Researcher: The target is the Mu-like prophage protein gp36 from Akkermansia, or possibly one domain of it.

Target sequence: MWEPLTEDVLNQVLNAGELASVTRDRAQVQPDPIPGILAETAATIRSRIASGGRTKLQGGPDCIPGELMAEAGAIVRYRVLVRFALAMTEERVGEWKHANEVLRELSSGSYVIADDASGKTPSPHYSGRPPRWGMSRHGGVM

Our starting design is a helical minibinder of 77 residues.

Starting sequence: DFRDILRDMLERLRNEDGEELRQYRDNVKRFLKIIKDDDDGDDDDTRESRYILRNWLRRLDRYLDDDDDDDDDDDDS

In silico complex, binder last:
Amino acid sequence: MWEPLTEDVLNQVLNAGELASVTRDRAQVQPDPIPGILAETAATIRSRIASGGRTKLQGGPDCIPGELMAEAGAIVRYRVLVRFALAMTEERVGEWKHANEVLRELSSGSYVIADDASGKTPSPHYSGRPPRWGMSRHGGVM
Amino acid sequence: DFRDILRDMLERLRNEDGEELRQYRDNVKRFLKIIKDDDDGDDDDTRESRYILRNWLRRLDRYLDDDDDDDDDDDDS
């Protein structure tokens, strides 16, 4: 199942003091860096999956496989700690390095995601209407 | 751009005492040590992180008046 990477991940990977610092500091900066960190992390993961050539991307641009959420969380945390100048630990760098190894395996095709284009795409999405240009002059006189 | 973020955060920190600024500098120094000691740092995320952290360090050093640009040293006049 593919799920959106949202700010809820911060609650899972940062402690209360870090969350308080991020909340305070992001209110003071323009633009808020958190949405960009989340979007870039999801885009990186989706790009690595696409590069591996084994799995079709699902959902919107913020969606990643749920089985990779721990790795996404480690990457988001790393990027947040960097940009907000918060304390880093060797353990957290190690988790980020592990997440990067998983991304390399995705890119190489060595990591196989459990679900591909299963029955999760039963119907078309937006743009479900035929494009108007495809029916120009066809549907009659306007 | 991260530079705008850094400027905005440092403006907030300008109103804090030097102990908070020193804590941020210590965080940045430790961060740089960990990622330098860890590896070759050839990946893009590591290079970007070093760039950001070095900019943090440069700006924090300037605010904390370490060696370089303390205008208070000009108060000899």

Where does it sit?

Modeller: Across the target's Y78 to K97, a stretch of helix and loop with hydrophobic side chains and accessible backbone, and on a neighbouring patch around R24, D25 and V29. All structures and binding effects here come from computation, not measurement.

Researcher: What does R12A+W56F do to the binder?

Modeller: Its predicted effect is strongly negative, and no reliable bound structure emerges. The mutations remove R12's salt bridge to target D25 and W56's hydrogen bond to the target's R83 backbone. Either loss could be responsible.

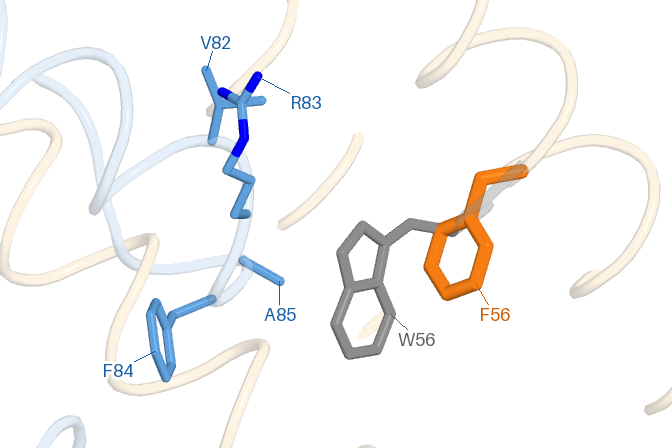
W56F overlaid on the earlier pose near target R83 and A85, with the old side chain gray, the new orange and target residues blue. The close-ups each come from a single predicted structure, whose polar contacts are dashed; a bond that most other predictions lack is treated as absent in the text.

Researcher: And T46H+E48V?

Modeller: That variant ranks lower. H46 gains a hydrogen bond to target Y78 and lies against W96, but V48 cannot keep glutamate's salt bridge to target R83. Binder D8 also loses its bond to the target's Q30 backbone. The losses may outweigh the gain.

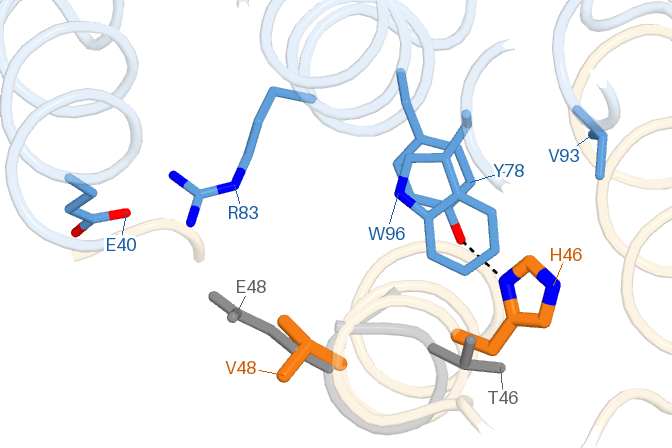
T46H+E48V near target Y78, R83 and W96.

Researcher: What about F31W+I34V?

Modeller: The ranking is essentially unchanged. W31 keeps phenylalanine's contacts with target Y78, L81, V82 and M88, adding V93 and a hydrogen bond to the L86 backbone. The smaller V34 retains only target V93, and some polar contacts elsewhere disappear, so the changes may cancel.

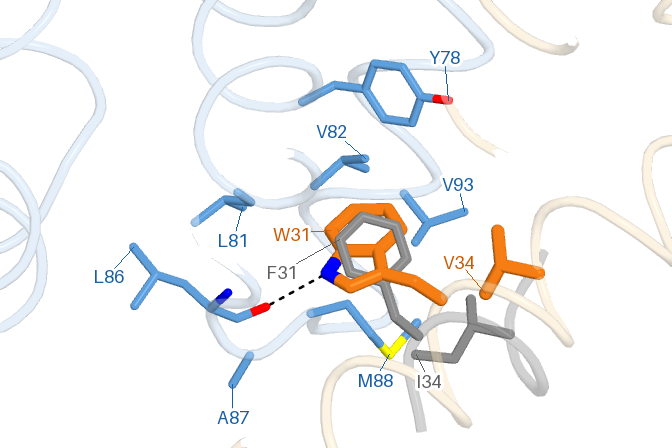
F31W+I34V among target Y78, V82, M88 and V93.

Researcher: How does S49F fare?

Modeller: It is predicted to weaken binding sharply, leaving the placement uncertain. The serine sits against target Y78 and V82 and hydrogen-bonds to Y78. Phenylalanine lacks the hydroxyl and is probably too bulky here.

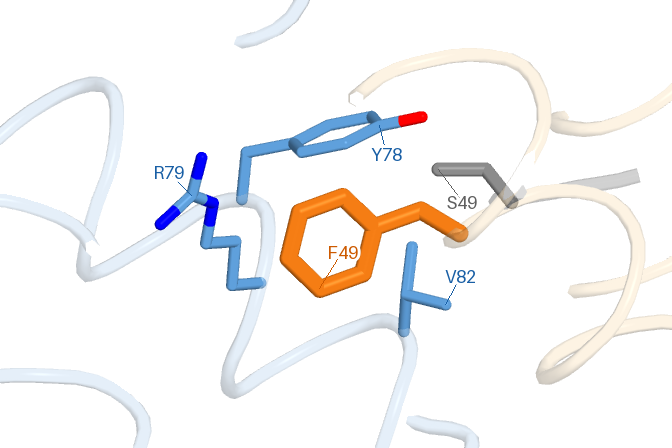
S49F beside target Y78 and V82.

Researcher: And I5N+I52M?

Modeller: The calculation disfavors it. Polar N5 keeps target V29 but loses P33, while M52 keeps target V82 but loses R83. Binder R12's salt bridge to target D25 also goes. Both positions cover less of the target, which may explain the drop.

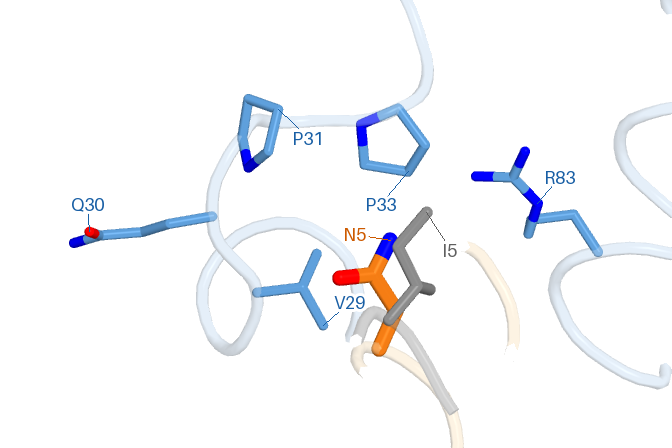
I5N near target V29 and P33.

Researcher: What happens with Y24F+F31L?

Modeller: It ranks far lower, without a dependable pose. F24 lacks the hydroxyl that bonds to target R24 and D25, and L31 offers less surface to the hydrophobic patch around target V82. Their effects can't be separated.

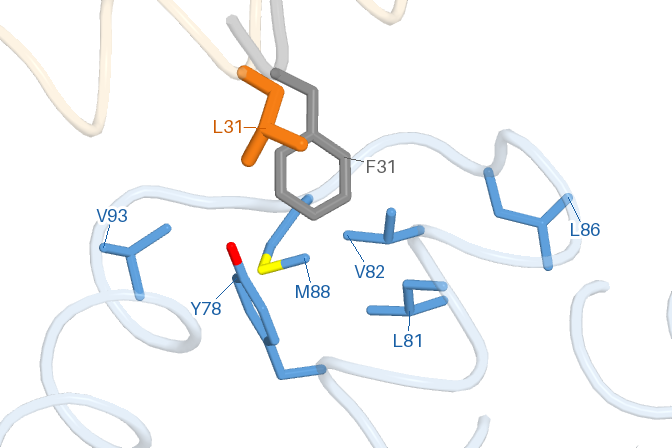
F31L near target Y78, L81, V82 and M88.

Researcher: And R30N?

Modeller: The predicted effect is neutral. Arginine only grazes target M88, whereas asparagine hydrogen-bonds to its backbone. That new bond brings no evident advantage, so the starting design remains the best design so far.

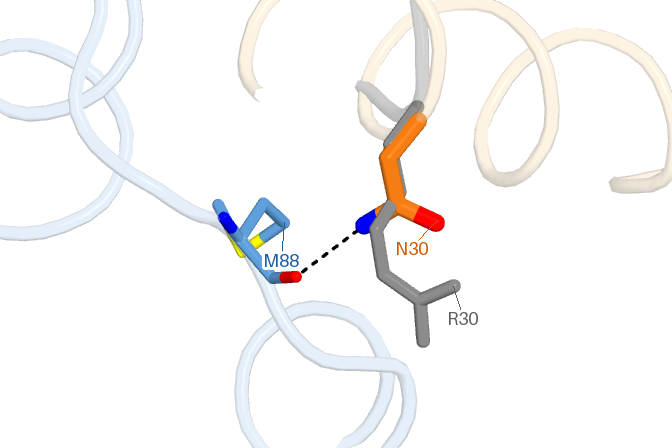
R30N beside target M88.

Researcher: What does I5H do?

Modeller: It is predicted to strengthen binding and is carried forward. Isoleucine lay against target V29 and P33. Histidine keeps V29, reaches R83 and F84, and hydrogen-bonds to the R83 backbone. A ring that both packs and bonds seems to suit this spot, even though binder E48 loses its salt bridge to target R83.

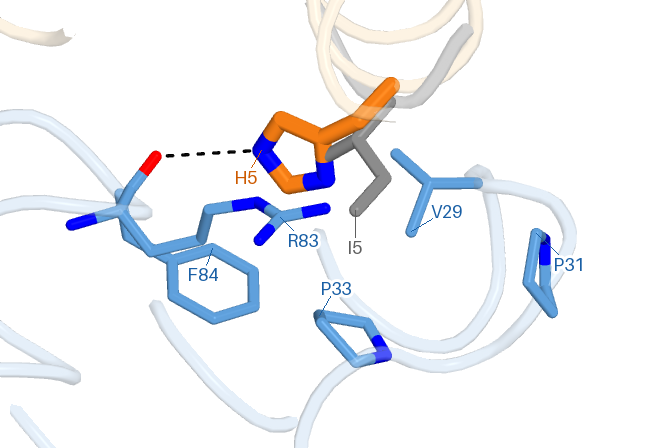
I5H near target V29, R83 and F84.

Researcher: And W56F by itself?

Modeller: The calculation strongly disfavors it and finds no convincing complex. Tryptophan rests on target F84 and A85 while donating a hydrogen bond to the R83 backbone. Phenylalanine is smaller and has no donor, so size, bonding or both may matter.

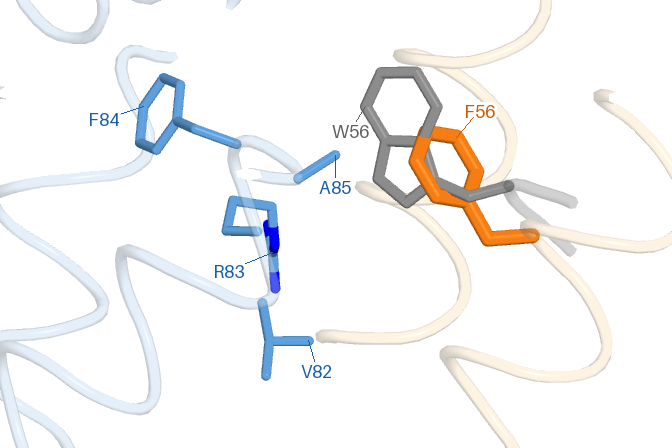
W56F near target R83, F84 and A85.

Researcher: What about R30N+D45E?

Modeller: This ranks higher and becomes the best design so far. N30 again bonds to the target's M88 backbone. The longer E45 keeps the salt bridge to target R79 and the contact with W96, losing the W96 hydrogen bond but reaching Y78. R30N was neutral earlier, which hints at E45, though D45E is not isolated here.

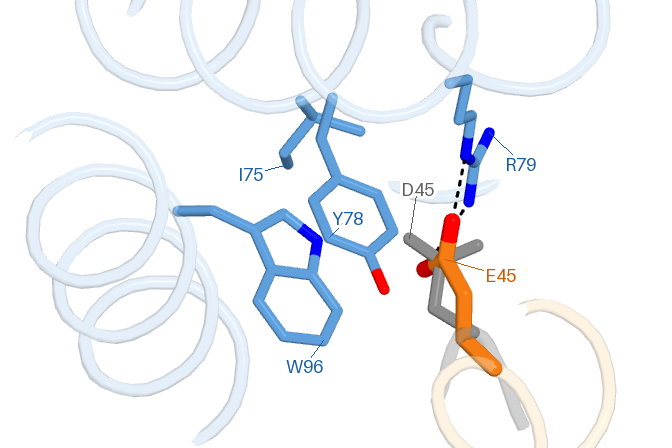
D45E near target Y78, R79 and W96.

Researcher: And E20M+L53I?

Modeller: The predicted effect is negative. Position 20 only brushes target R24 before and after, and position 53 stays on target V82, so these contacts explain little. Elsewhere, binder F31 loses target L81, and binder R12 loses target R24.

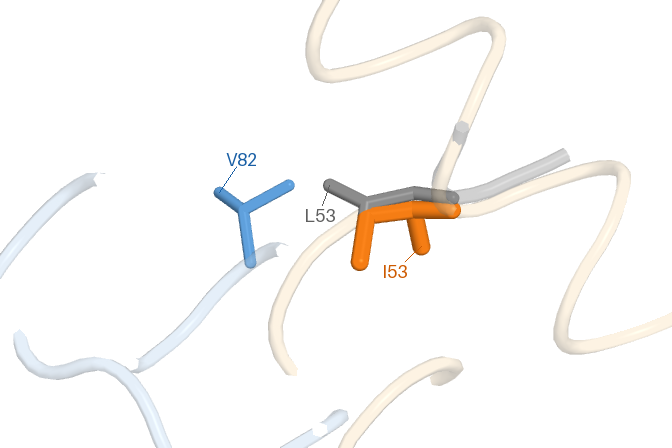
L53I beside target V82.

Researcher: How does D38H compare?

Modeller: It ranks about level and isn't kept. Histidine gives up aspartate's salt bridge to target K97 but still touches that residue, adds contact with V93 and hydrogen-bonds to E90. It looks like an even exchange.

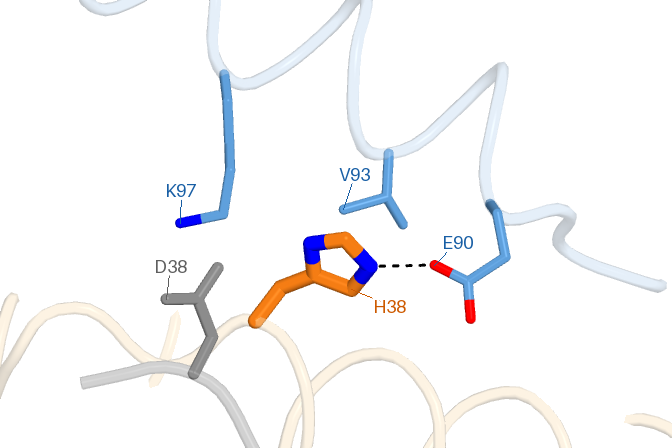
D38H near target E90, V93 and K97.

Researcher: And H5R+N30T?

Modeller: That pair is predicted to weaken binding. R5 lies along target V29 and Q30, giving up R83 and F84, while T30 loses the bond to the target's M88 backbone. New salt bridges elsewhere apparently don't compensate.

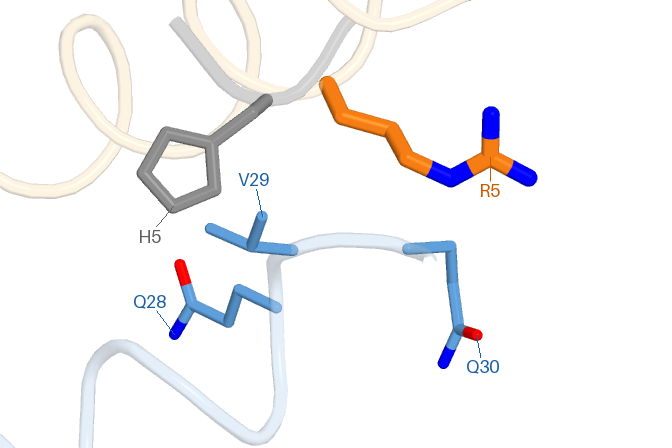
H5R near target V29 and Q30, with the old binder overlaid on the new pose.

Researcher: What about D42E?

Modeller: The calculation is indifferent. Neither acid makes a lasting target contact from this binder loop, and the charge stays the same.

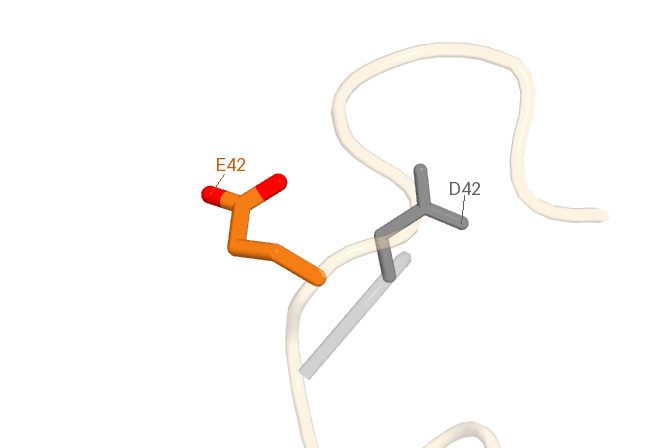
D42E, with no target residue close enough to draw.

Researcher: And Y24K+D38H?

Modeller: The calculation favors it, and both mutations are carried forward. K24 replaces tyrosine's hydrogen bond to target D25 with a salt bridge, bonds to the F84 backbone and stays against A85. H38 again engages target E90, while binder H5 shifts toward target Q30 and P31. Since D38H alone was neutral, the gain probably comes from the lysine's complementary charge and reach, perhaps helped by H38.

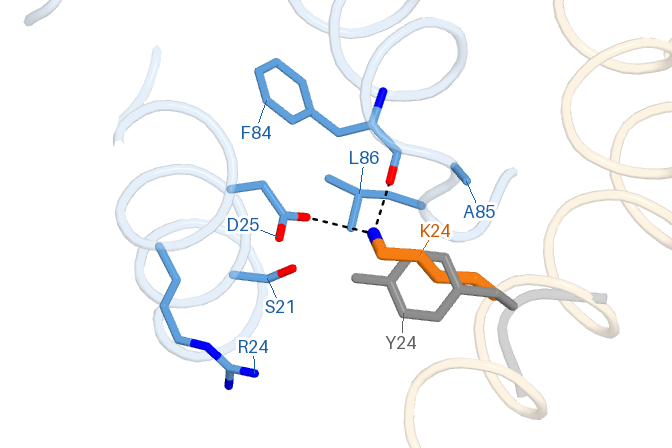
Y24K near target D25, F84 and A85.

Researcher: What does N27I+W56F do?

Modeller: It ranks lower. I27 still touches target L86 and A87 but cannot hydrogen-bond to the A85 backbone. F56 keeps target A85, losing F84 and the R83 backbone bond. This fits the earlier W56F results, though N27I's share is unclear.

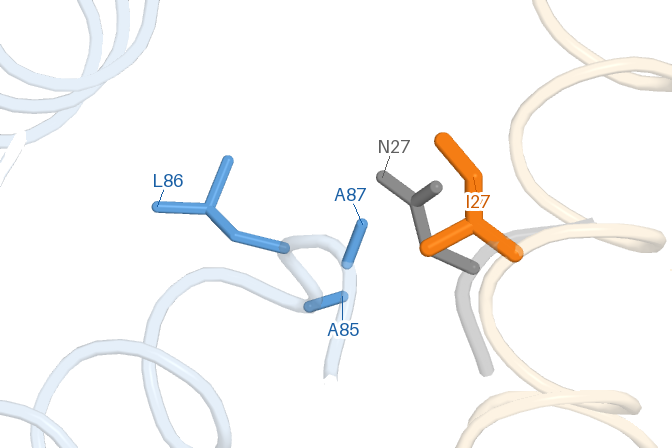
N27I beside target A85, L86 and A87.

Researcher: And E45R+T46Q?

Modeller: Its predicted effect is negative. Both new side chains touch target W96, but position 45 loses Y78 and the salt bridge to R79. Putting a positive charge near that target arginine is a plausible cause.

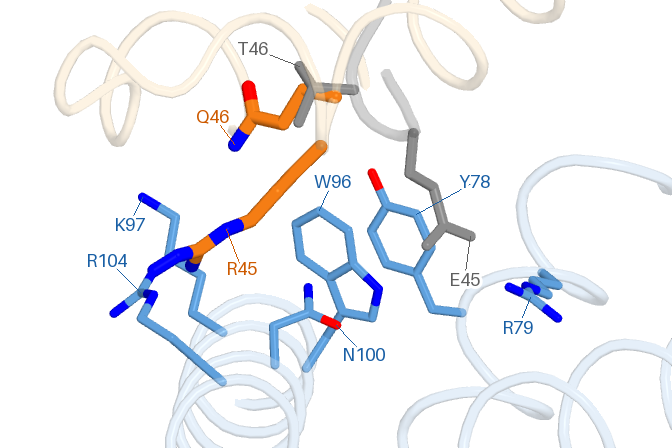
E45R+T46Q near target Y78, R79 and W96.

Researcher: How about N30Q+F31Y?

Modeller: Predicted binding weakens greatly. The longer Q30 loses the bond to the target's M88 backbone. Y31 bonds to the target's L86 backbone but loses Y78, and binder I34 leaves target M88. The hydroxyl may disturb this hydrophobic patch, although neither mutation is isolated.

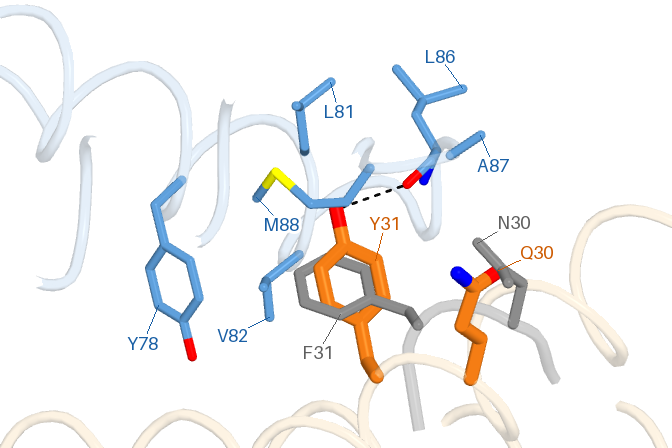
N30Q+F31Y near target Y78, L86 and M88.

Researcher: And I35L+D72V?

Modeller: The ranking hardly moves, so neither is kept. Isoleucine and leucine both just skim target Y78, and position 72 makes no persistent target contact either way.

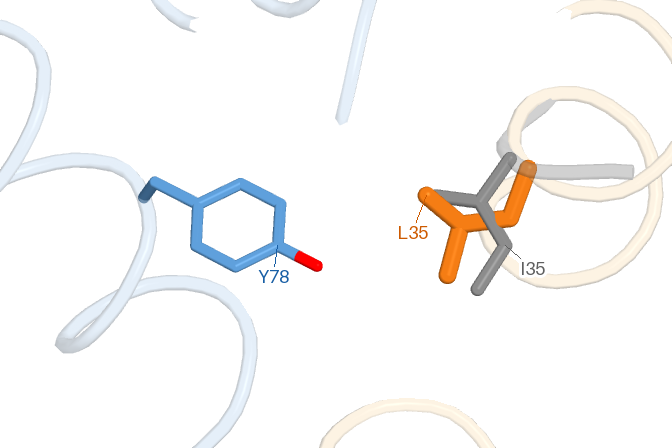
I35L near target Y78.

Researcher: Which design comes out best overall?

Modeller: The one carrying I5H+Y24K+R30N+D38H+D45E. It ranks far above the start, with a confidently predicted interface.

Final sequence: DFRDHLRDMLERLRNEDGEELRQKRDNVKNFLKIIKDHDDGDDDETRESRYILRNWLRRLDRYLDDDDDDDDDDDDS

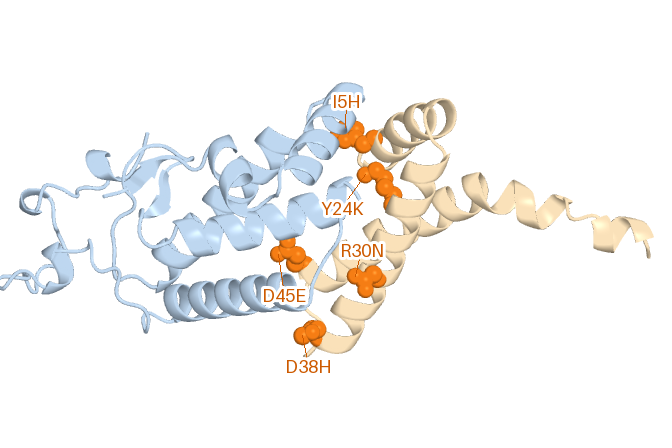
The final complex, with the target pale blue, the binder pale orange and the changed side chains as orange spheres.

Researcher: So what does this target want from a binder?

Modeller: The predictions favor a hydrophobic centre with well-placed polar partners around it. Binder F31 covers target Y78, L81, V82 and M88, supported by I34, I52 and L53. Position 49 suits a small hydrogen-bonding side chain such as serine. Position 56 suits tryptophan, which covers target F84 and A85 and bonds to the R83 backbone. Binder N27 and N30 also bond to that loop's backbone, although N30 showed no benefit alone.

Toward the edges, the calculation favors histidine at binder position 5 near target V29, lysine at 24 facing target D25, and glutamate at 45 facing target R79. Position 38 tolerates aspartate or histidine.

The predictions argue most clearly against a bulky ring at 49 and phenylalanine at 56. Paired mutations also suggest avoiding leucine or tyrosine at 31 and a positive charge at 45. An added hydrogen bond does not by itself guarantee better predicted binding.